Side-chain edits in a nanobody against the bacterial toxin RelE

The target, addiction module toxin RelE: MSYKVITLSYFDKQAKRLVKKYPSLKQELISLIESLQNNPTQGVGIGNNCFKIRIAIASKGKGKRGGARIISHVHIDKEKVYLLSMYDKAEQENISDLQIKALLNLIH

The starting binder, a nanobody of 114 residues: QVQLVETGGGLVQPGGSLRLSCTASGFISSLFPSTWYRQAPGKQRELVAVINYSGTRINYTDSVRGRFTISRDNTKNMVYLQMNSLKPEDTAVYYCNVQGRESWGQGTQVTVSS

The two are predicted to dock like this:
Amino acid sequence: MSYKVITLSYFDKQAKRLVKKYPSLKQELISLIESLQNNPTQGVGIGNNCFKIRIAIASKGKGKRGGARIISHVHIDKEKVYLLSMYDKAEQENISDLQIKALLNLIH
Amino acid sequence: QVQLVETGGGLVQPGGSLRLSCTASGFISSLFPSTWYRQAPGKQRELVAVINYSGTRINYTDSVRGRFTISRDNTKNMVYLQMNSLKPEDTAVYYCNVQGRESWGQGTQVTVSS
């Protein structure tokens, strides 16, 4: 059984900026996309079938705690994982419930 | 925004070969696995082959295994399908797809007939 990993345009814009700033994130994203196909519920649950996934930024030397965050949404019935947002923990402490709900509305 | 362009289709005799190409625009979307599908007239679209970004995980539907080869060139953002030993049942419109998006291009027609 394999989940399809899908991104929103909002995620793509954030991810592009962060990968250009921190090139090590490219391989982290590739690895995550592949692992989510078989393990879709990674990270810490934050409600609404959403998860917060921690990604290390190797050039910062702080491991996963000081790296980036990816917010995912798992749609079990359709076997899909949506990547909603990606942010640097140093630039943004957390994501609000209002922001998550706004992103979920873009999925249908 | 991701745009998918398939090229390389045509008319060939049984036993012949064709090479299909797919280009995809999009920095993040190109990191996702790429897939070739095909749809024959009156049939549902079926998976043909899949390849991950690094090229280390490849799979084929049974009817094409040993005859078709999927590959990619990440420096050009190109994905290829080499089709050898073509049979009439391979006749279809062939589509490429990037798994991170649920959109389809126009496809490229492959016709195998004597």
């Amino acid at each position: 059984m394999s989940y399809k990993v899908i991104t929103l345009s909002y995620f793509d814009k954030q991810a592009k900026r962060l990968v250009k700033k921190y090139p090590s994130l490219k391989q982290e994203l590739i690895s995550l996309i592949e692992s989510l196909q078989n393990n879709p519920t990674q990270g810490v649950g934050i409600g609404n079938n959403c998860f917060k996934i921690r990604i290390a930024i190797a050039s910062k030397g702080k491991g996963k705690r000081g790296g980036a965050r990816i917010i995912s949404h798992v749609h079990i019935d359709k076997e899909k994982v949506y990547l909603l947002s990606m942010y640097d923990k140093a630039e943004q402490e957390n994501i609000s419930d209002l922001q998550i709900k706004a992103l979920l509305n873009l999925i249908h | 925004q991701v745009q998918l362009v398939e090229t390389g289709g045509g008319l060939v005799q049984p036993g012949g070969s064709l090479r299909l190409s797919c280009t995809a625009s999009g920095f993040i979307s190109s990191l996702f696995p790429s897939t070739w599908y095909r749809q024959a007239p009156g049939k549902q679209r079926e998976l043909v082959a899949v390849i991950n970004y690094s090229g280390t995980r490849i799979n084929y539907t049974d009817s094409v295994r040993g005859r078709f080869t999927i590959s990619r060139d990440n420096t050009k953002n190109m994905v290829y399908l080499q089709m050898n030993s073509l049979k009439p049942e391979d006749t279809a419109v062939y589509y490429c797809n990037v798994q991170g998006r649920e959109s389809w291009g126009q496809g490229t027609q492959v016709t195998v007939s004597s």

The site combined a helical surface of the target, including F11, D12, A15, K16, V19, K26, L29, I30, I33, E34 and Q37, with a strand running from K4 to T7. At the start, binder F27, I28, L31 and F32 of the CDR1 loop lay against the helices and the strand. In CDR2, N52 and Y53 hydrogen-bonded to target E34 and K26. In CDR3, G100 and R101 bonded to the backbone of target T7, while R101 and E102 formed salt bridges with target D12 and K80.

All structures and effects on binding described here came from computed predictions, and none was measured. Residues are numbered sequentially along each chain, without an antibody numbering scheme. Every edit was made in the binder, and each trial was compared with the parent sequence, the best design up to that point.

In the first trial, introducing F32P+P33L gave a predicted affinity that was severely compromised. Binder F32 had rested on target V5, T7 and I33, while P33 only grazed target Q37. The variant could not be placed reliably on the target. Moving a proline probably reshaped CDR1 as well as removing a hydrophobic contact, though the two edits could not be judged separately.

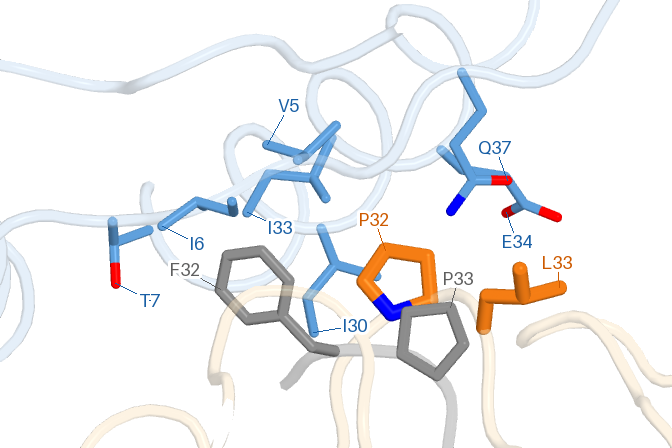
F32P+P33L near target V5, T7, I33 and Q37, with old side chains in gray, new ones in orange and target residues in blue. Only one of the repeated predictions is pictured each time, with dashes for its possible hydrogen bonds; a bond that most other predictions lack is treated as absent in the text.

F32W+R101L appeared strongly detrimental to modelled binding, and no dependable complex emerged. Tryptophan may have been too large for the space beside target V5, T7 and I33. Leucine, for its part, could reproduce neither the salt bridge from binder R101 to target D12 nor its side-chain hydrogen bonding. Either change could have been responsible.

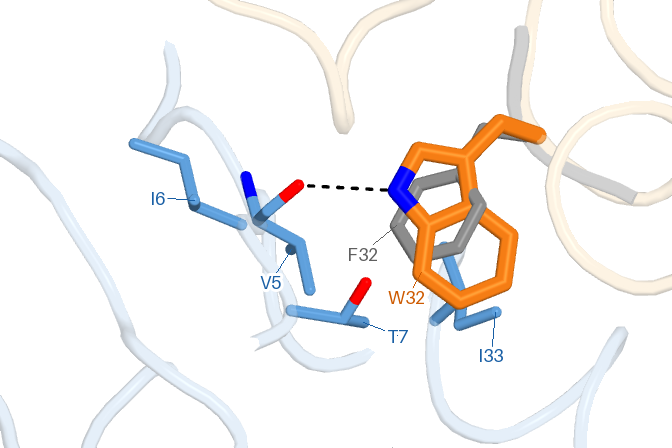
F32W beside target V5, I6, T7 and I33.

Under F32L, predicted affinity for the target went up sharply. Leucine touched the same target residues as phenylalanine, V5, T7 and I33, but the surrounding contacts changed. Binder I28 reached target F11, and binder S54 gained a backbone hydrogen bond with target E34, while the contacts of binder L31 with target K26 and binder G100 with target T7 were lost. A smaller, more flexible hydrophobe presumably let the loops settle more closely on the helices. This variant became the parent sequence.

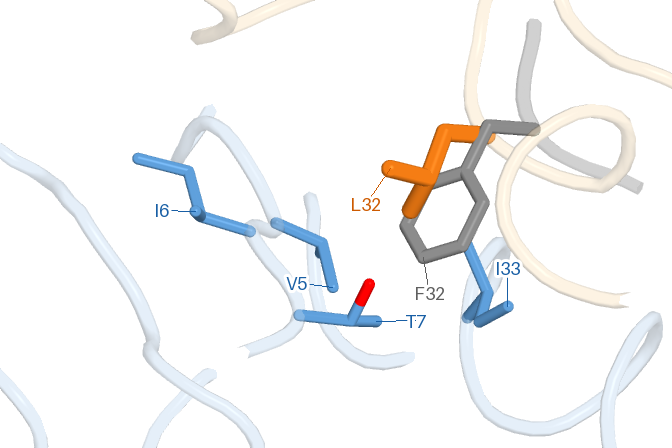
F32L beside target V5, I6, T7 and I33.

Computed affinity following G100L turned out much lower. Binder G100 had made only glancing contact with target I6, yet with leucine there the binder had no credible placement. Glycine takes little room and permits backbone angles that other residues resist, and either property may have mattered so near the target strand.

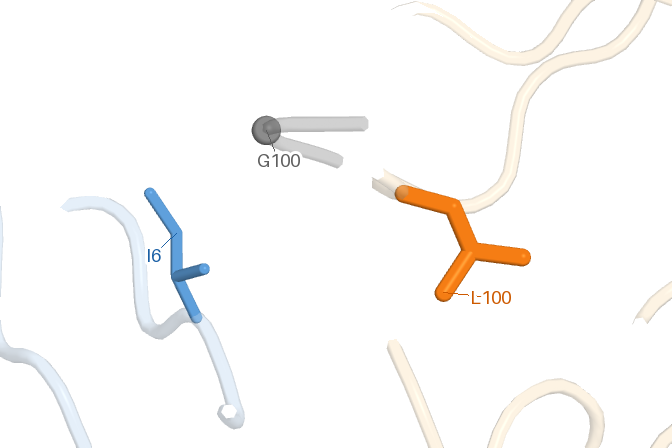
G100L near target I6, with the variant laid onto the pose of the parent sequence.

F27W left the nanobody a weaker binder in the prediction. Tryptophan kept the phenylalanine's contacts with target K16 and V19 and extended to target K26. The contacts alone did not explain the decline, though the fused rings may have fitted this helical surface less well than a single ring.

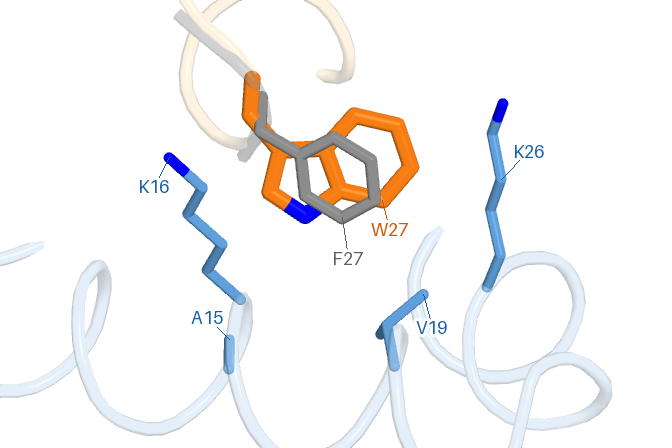
F27W among target A15, K16, V19 and K26.

Introduced together, F27Y+S34T gave an improved predicted affinity. Binder Y27 still lay on target K16 and V19 and also reached K20, and the hydrogen bond from binder N52 to target E34, which had lapsed, returned. A ring with a polar tip is a plausible partner for lysines, which offer hydrocarbon stems and charged ends. Binder position 34 had no lasting target contact as serine or threonine, but an indirect contribution could not be excluded. Both edits were carried forward.

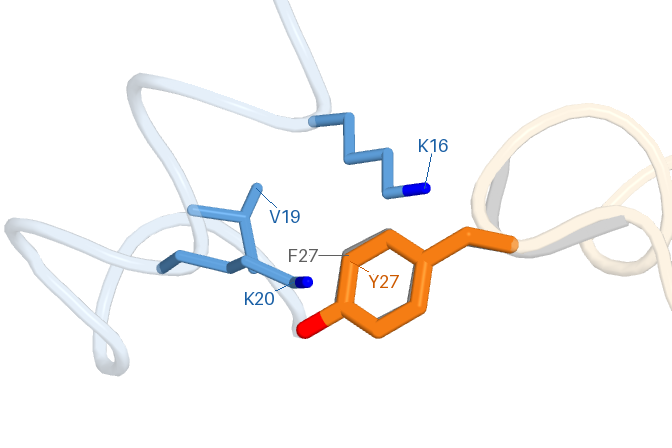
F27Y beside target K16, V19 and K20.

P33E+R57T appeared highly unfavorable to computed binding. Binder E33 formed a salt bridge with target K4, and binder R101 regained its bond to the backbone of target T7. However, T57 lost the arginine's light contact with target Q37 and N38, and binder I28 left target F11. The new polar contacts may have been poor compensation for losing the proline's rigidity and some hydrophobic packing.

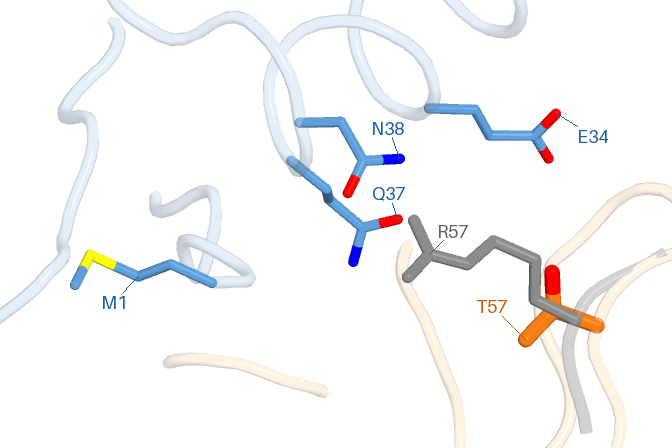
R57T near target M1, E34, Q37 and N38.

Under Y53L, predicted affinity fell steeply. Binder Y53 had lain against target I30, and the leucine variant found no convincing position on the target. Although leucine is a natural partner for isoleucine, the result suggested that the broad ring, or its hydroxyl, supplied something that hydrophobicity alone could not.

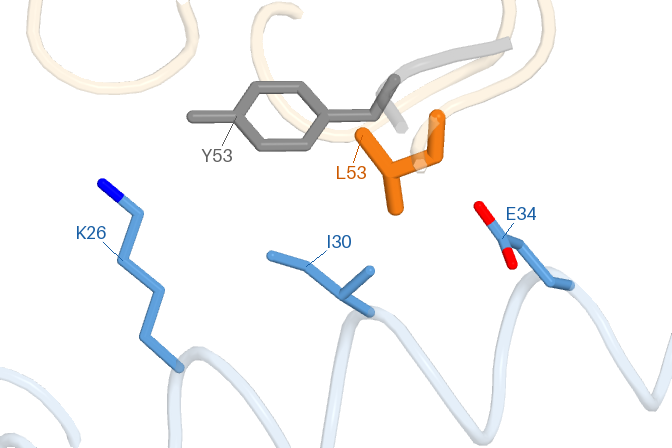
Y53L near target K26, I30 and E34.

Modelled affinity following L32T+N52Y turned out far lower. Binder T32 kept target I33 but no longer touched V5 or T7, and Y52 merely leaned on target E34 where asparagine had hydrogen-bonded to it. The whole binder shifted. Its I28 traded target A15 and K16 for T7, its Y27 traded target K20 for A15, and its Y53 bonded to target K26. A shortened hydrophobic side chain and a lost hydrogen bond could each have unsettled the arrangement.

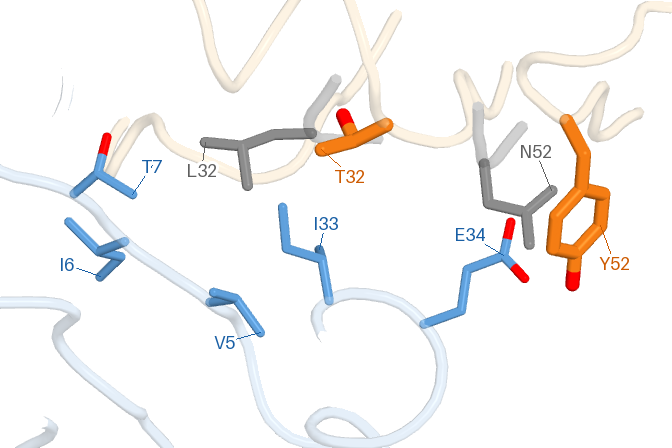
L32T+N52Y with target V5, I6, T7, I33 and E34.

R57Q+R101N made the nanobody a stronger predicted binder. Where binder R57 had only brushed target Q37 and N38, glutamine made a hydrogen bond to Q37, a pairing that suits amides because each can both donate and accept. Binder R101 had no persistent contact in this parent sequence, and neither did N101. The new bond was the visible explanation, but removing positive charge near a lysine-rich target might also have helped. The pair entered the parent sequence.

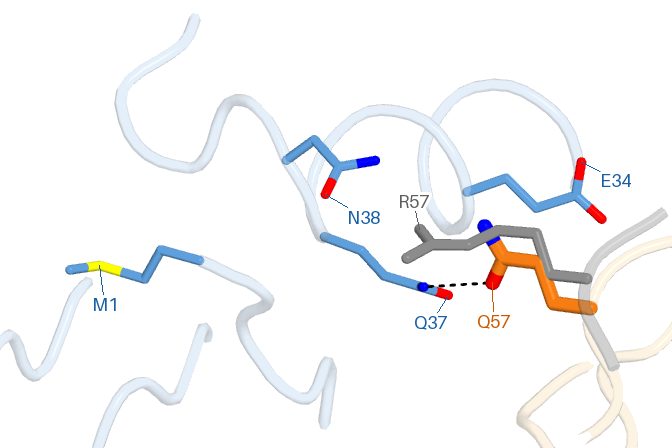
R57Q near target M1, E34, Q37 and N38.

Once introduced, Q99W gave a greatly reduced predicted affinity. Binder Q99 had lain along target K4 and hydrogen-bonded to the backbone of target V5. Tryptophan kept the K4 contact but lost that bond, and it pressed against target Q37, whose bond to binder Q57 disappeared. Added bulk apparently could not replace well-aligned polar contacts.

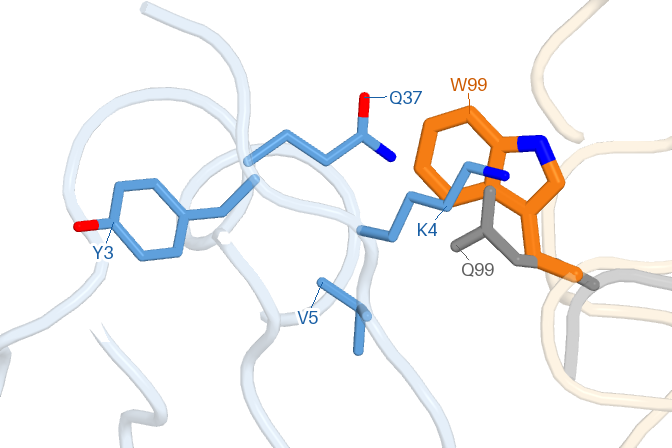
Q99W among target Y3, K4, V5 and Q37.

L32V+G100L appeared very damaging to predicted binding, leaving no trustworthy model of the complex. Valine has less reach than the leucine that spanned target V5, T7 and I33. However, G100L, next to target I6, had already produced the same result alone, so the trial said little about valine itself.

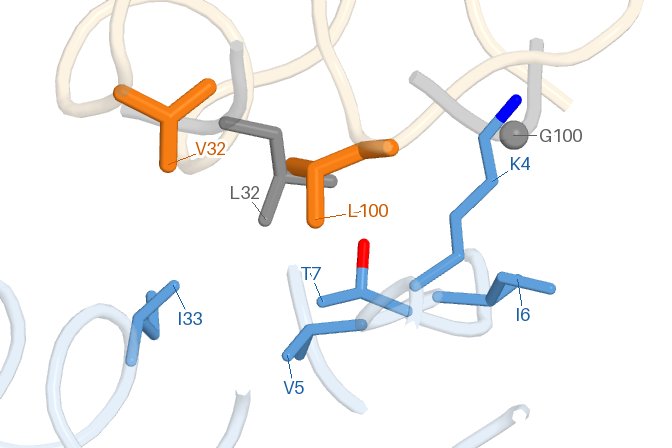
L32V+G100L with target K4, V5, I6, T7 and I33.

With P33S+S54H, computed affinity went down markedly. Binder H54 rested on target I30 in place of the serine's hydrogen bond to E34, and S33 lost the proline's slight touch on target Q37. CDR1 also loosened, with I28 leaving target K16 and L29, and L32 leaving target V5. New links from binder Q99 to target Q37 and binder E102 to target K80 did not make up the difference. A more flexible CDR1 and the missing E34 bond were both plausible causes.

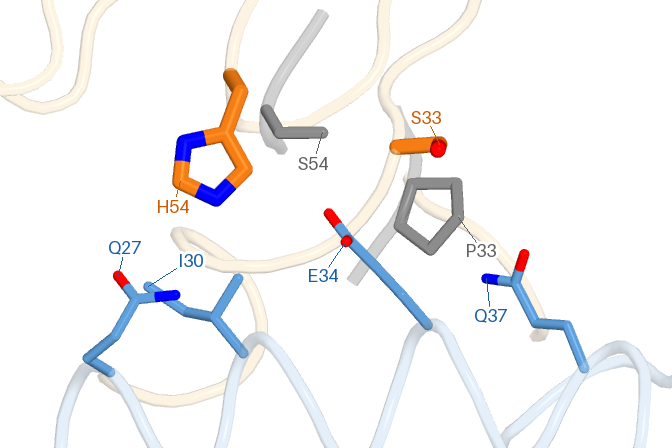
P33S+S54H near target Q27, I30, E34 and Q37.

Predicted affinity following Q99L+G100V proved much lower, and the binder could not be positioned with any certainty. Leucine lacked the amide with which binder Q99 could bond to the backbone of target V5, while valine placed a branched side chain near target I6. The result agreed with earlier losses at both positions without distinguishing between them.

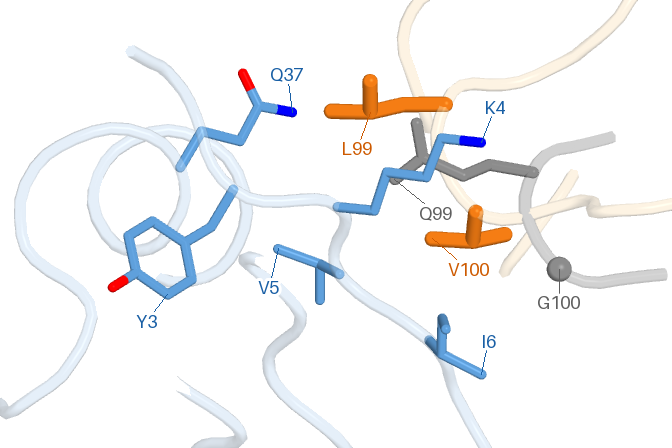
Q99L+G100V near target Y3, K4, V5, I6 and Q37.

Q99H+E102D left the nanobody a far weaker binder by prediction. Histidine stayed against target K4, but the bond to the V5 backbone was lost, as was that between binder Q57 and target Q37. Binder position 102 had no stable contact before or after. The same losses had accompanied Q99W, which pointed to glutamine's length and geometry as important, although E102D was never tested alone.

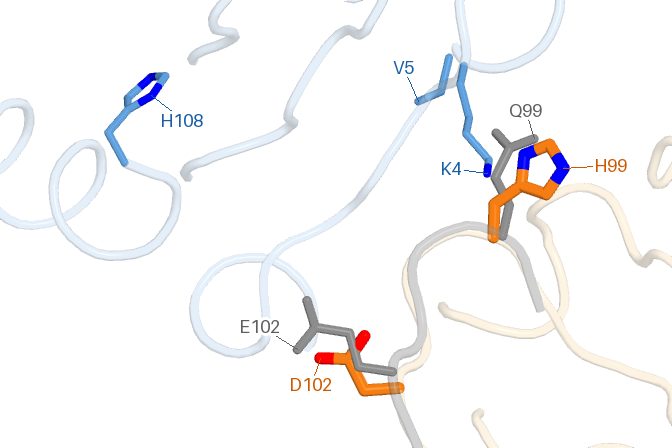
Q99H+E102D with target K4, V5 and H108.

Introducing I28V+Q57Y gave a predicted affinity that was badly compromised. Binder I28 had touched target F11, D12, A15, K16 and L29, whereas valine, shorter by one carbon, no longer reached K16 or L29. Binder Y57 lost the hydrogen bond to target Q37 and found no steady replacement. Both losses may have contributed.

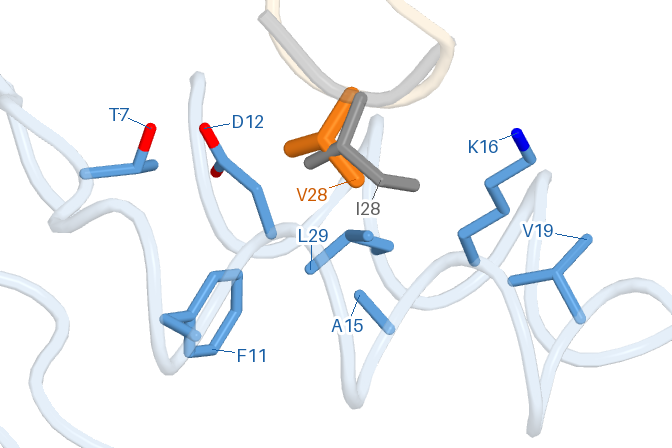
I28V among target T7, F11, D12, A15, K16, V19 and L29.

The best design overall carried F27Y+F32L+S34T+R57Q+R101N. It was predicted to bind far better than the starting nanobody, and its interface was modelled with confidence.

Its sequence: QVQLVETGGGLVQPGGSLRLSCTASGYISSLLPTTWYRQAPGKQRELVAVINYSGTQINYTDSVRGRFTISRDNTKNMVYLQMNSLKPEDTAVYYCNVQGNESWGQGTQVTVSS

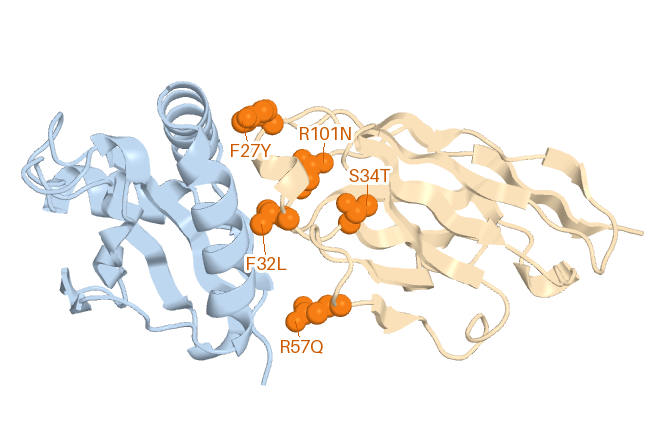
The whole final complex, with the target in pale blue, the binder in pale orange and side chains that differ from the start as orange spheres.

Against this site, the predictions favored a closely fitted hydrophobic CDR1. Binder I28 filled the surface around target F11, A15 and L29, L31 covered target L29 and I30, and L32 spanned target V5, T7 and I33. Leucine in place of phenylalanine at position 32 was the only gain traceable to a single edit. Single aromatic rings suited the neighboring positions, with binder Y27 on target K16 and V19, and binder Y53 on target I30.

Around this core, the predictions favored neutral hydrogen-bonding side chains: binder N52 and S54 for target E34, binder Q57 for target Q37, and binder Q99 for the backbone of target V5. They disfavored tryptophan at binder position 27 or 99, and leucine at 53 or 100, where tyrosine and glycine were best kept. Replacing binder P33 or shortening binder I28 or L32 also accompanied losses, though only in paired edits. The starting salt bridges were absent from the best design, and variants that gained one while losing core packing were predicted to bind much less well.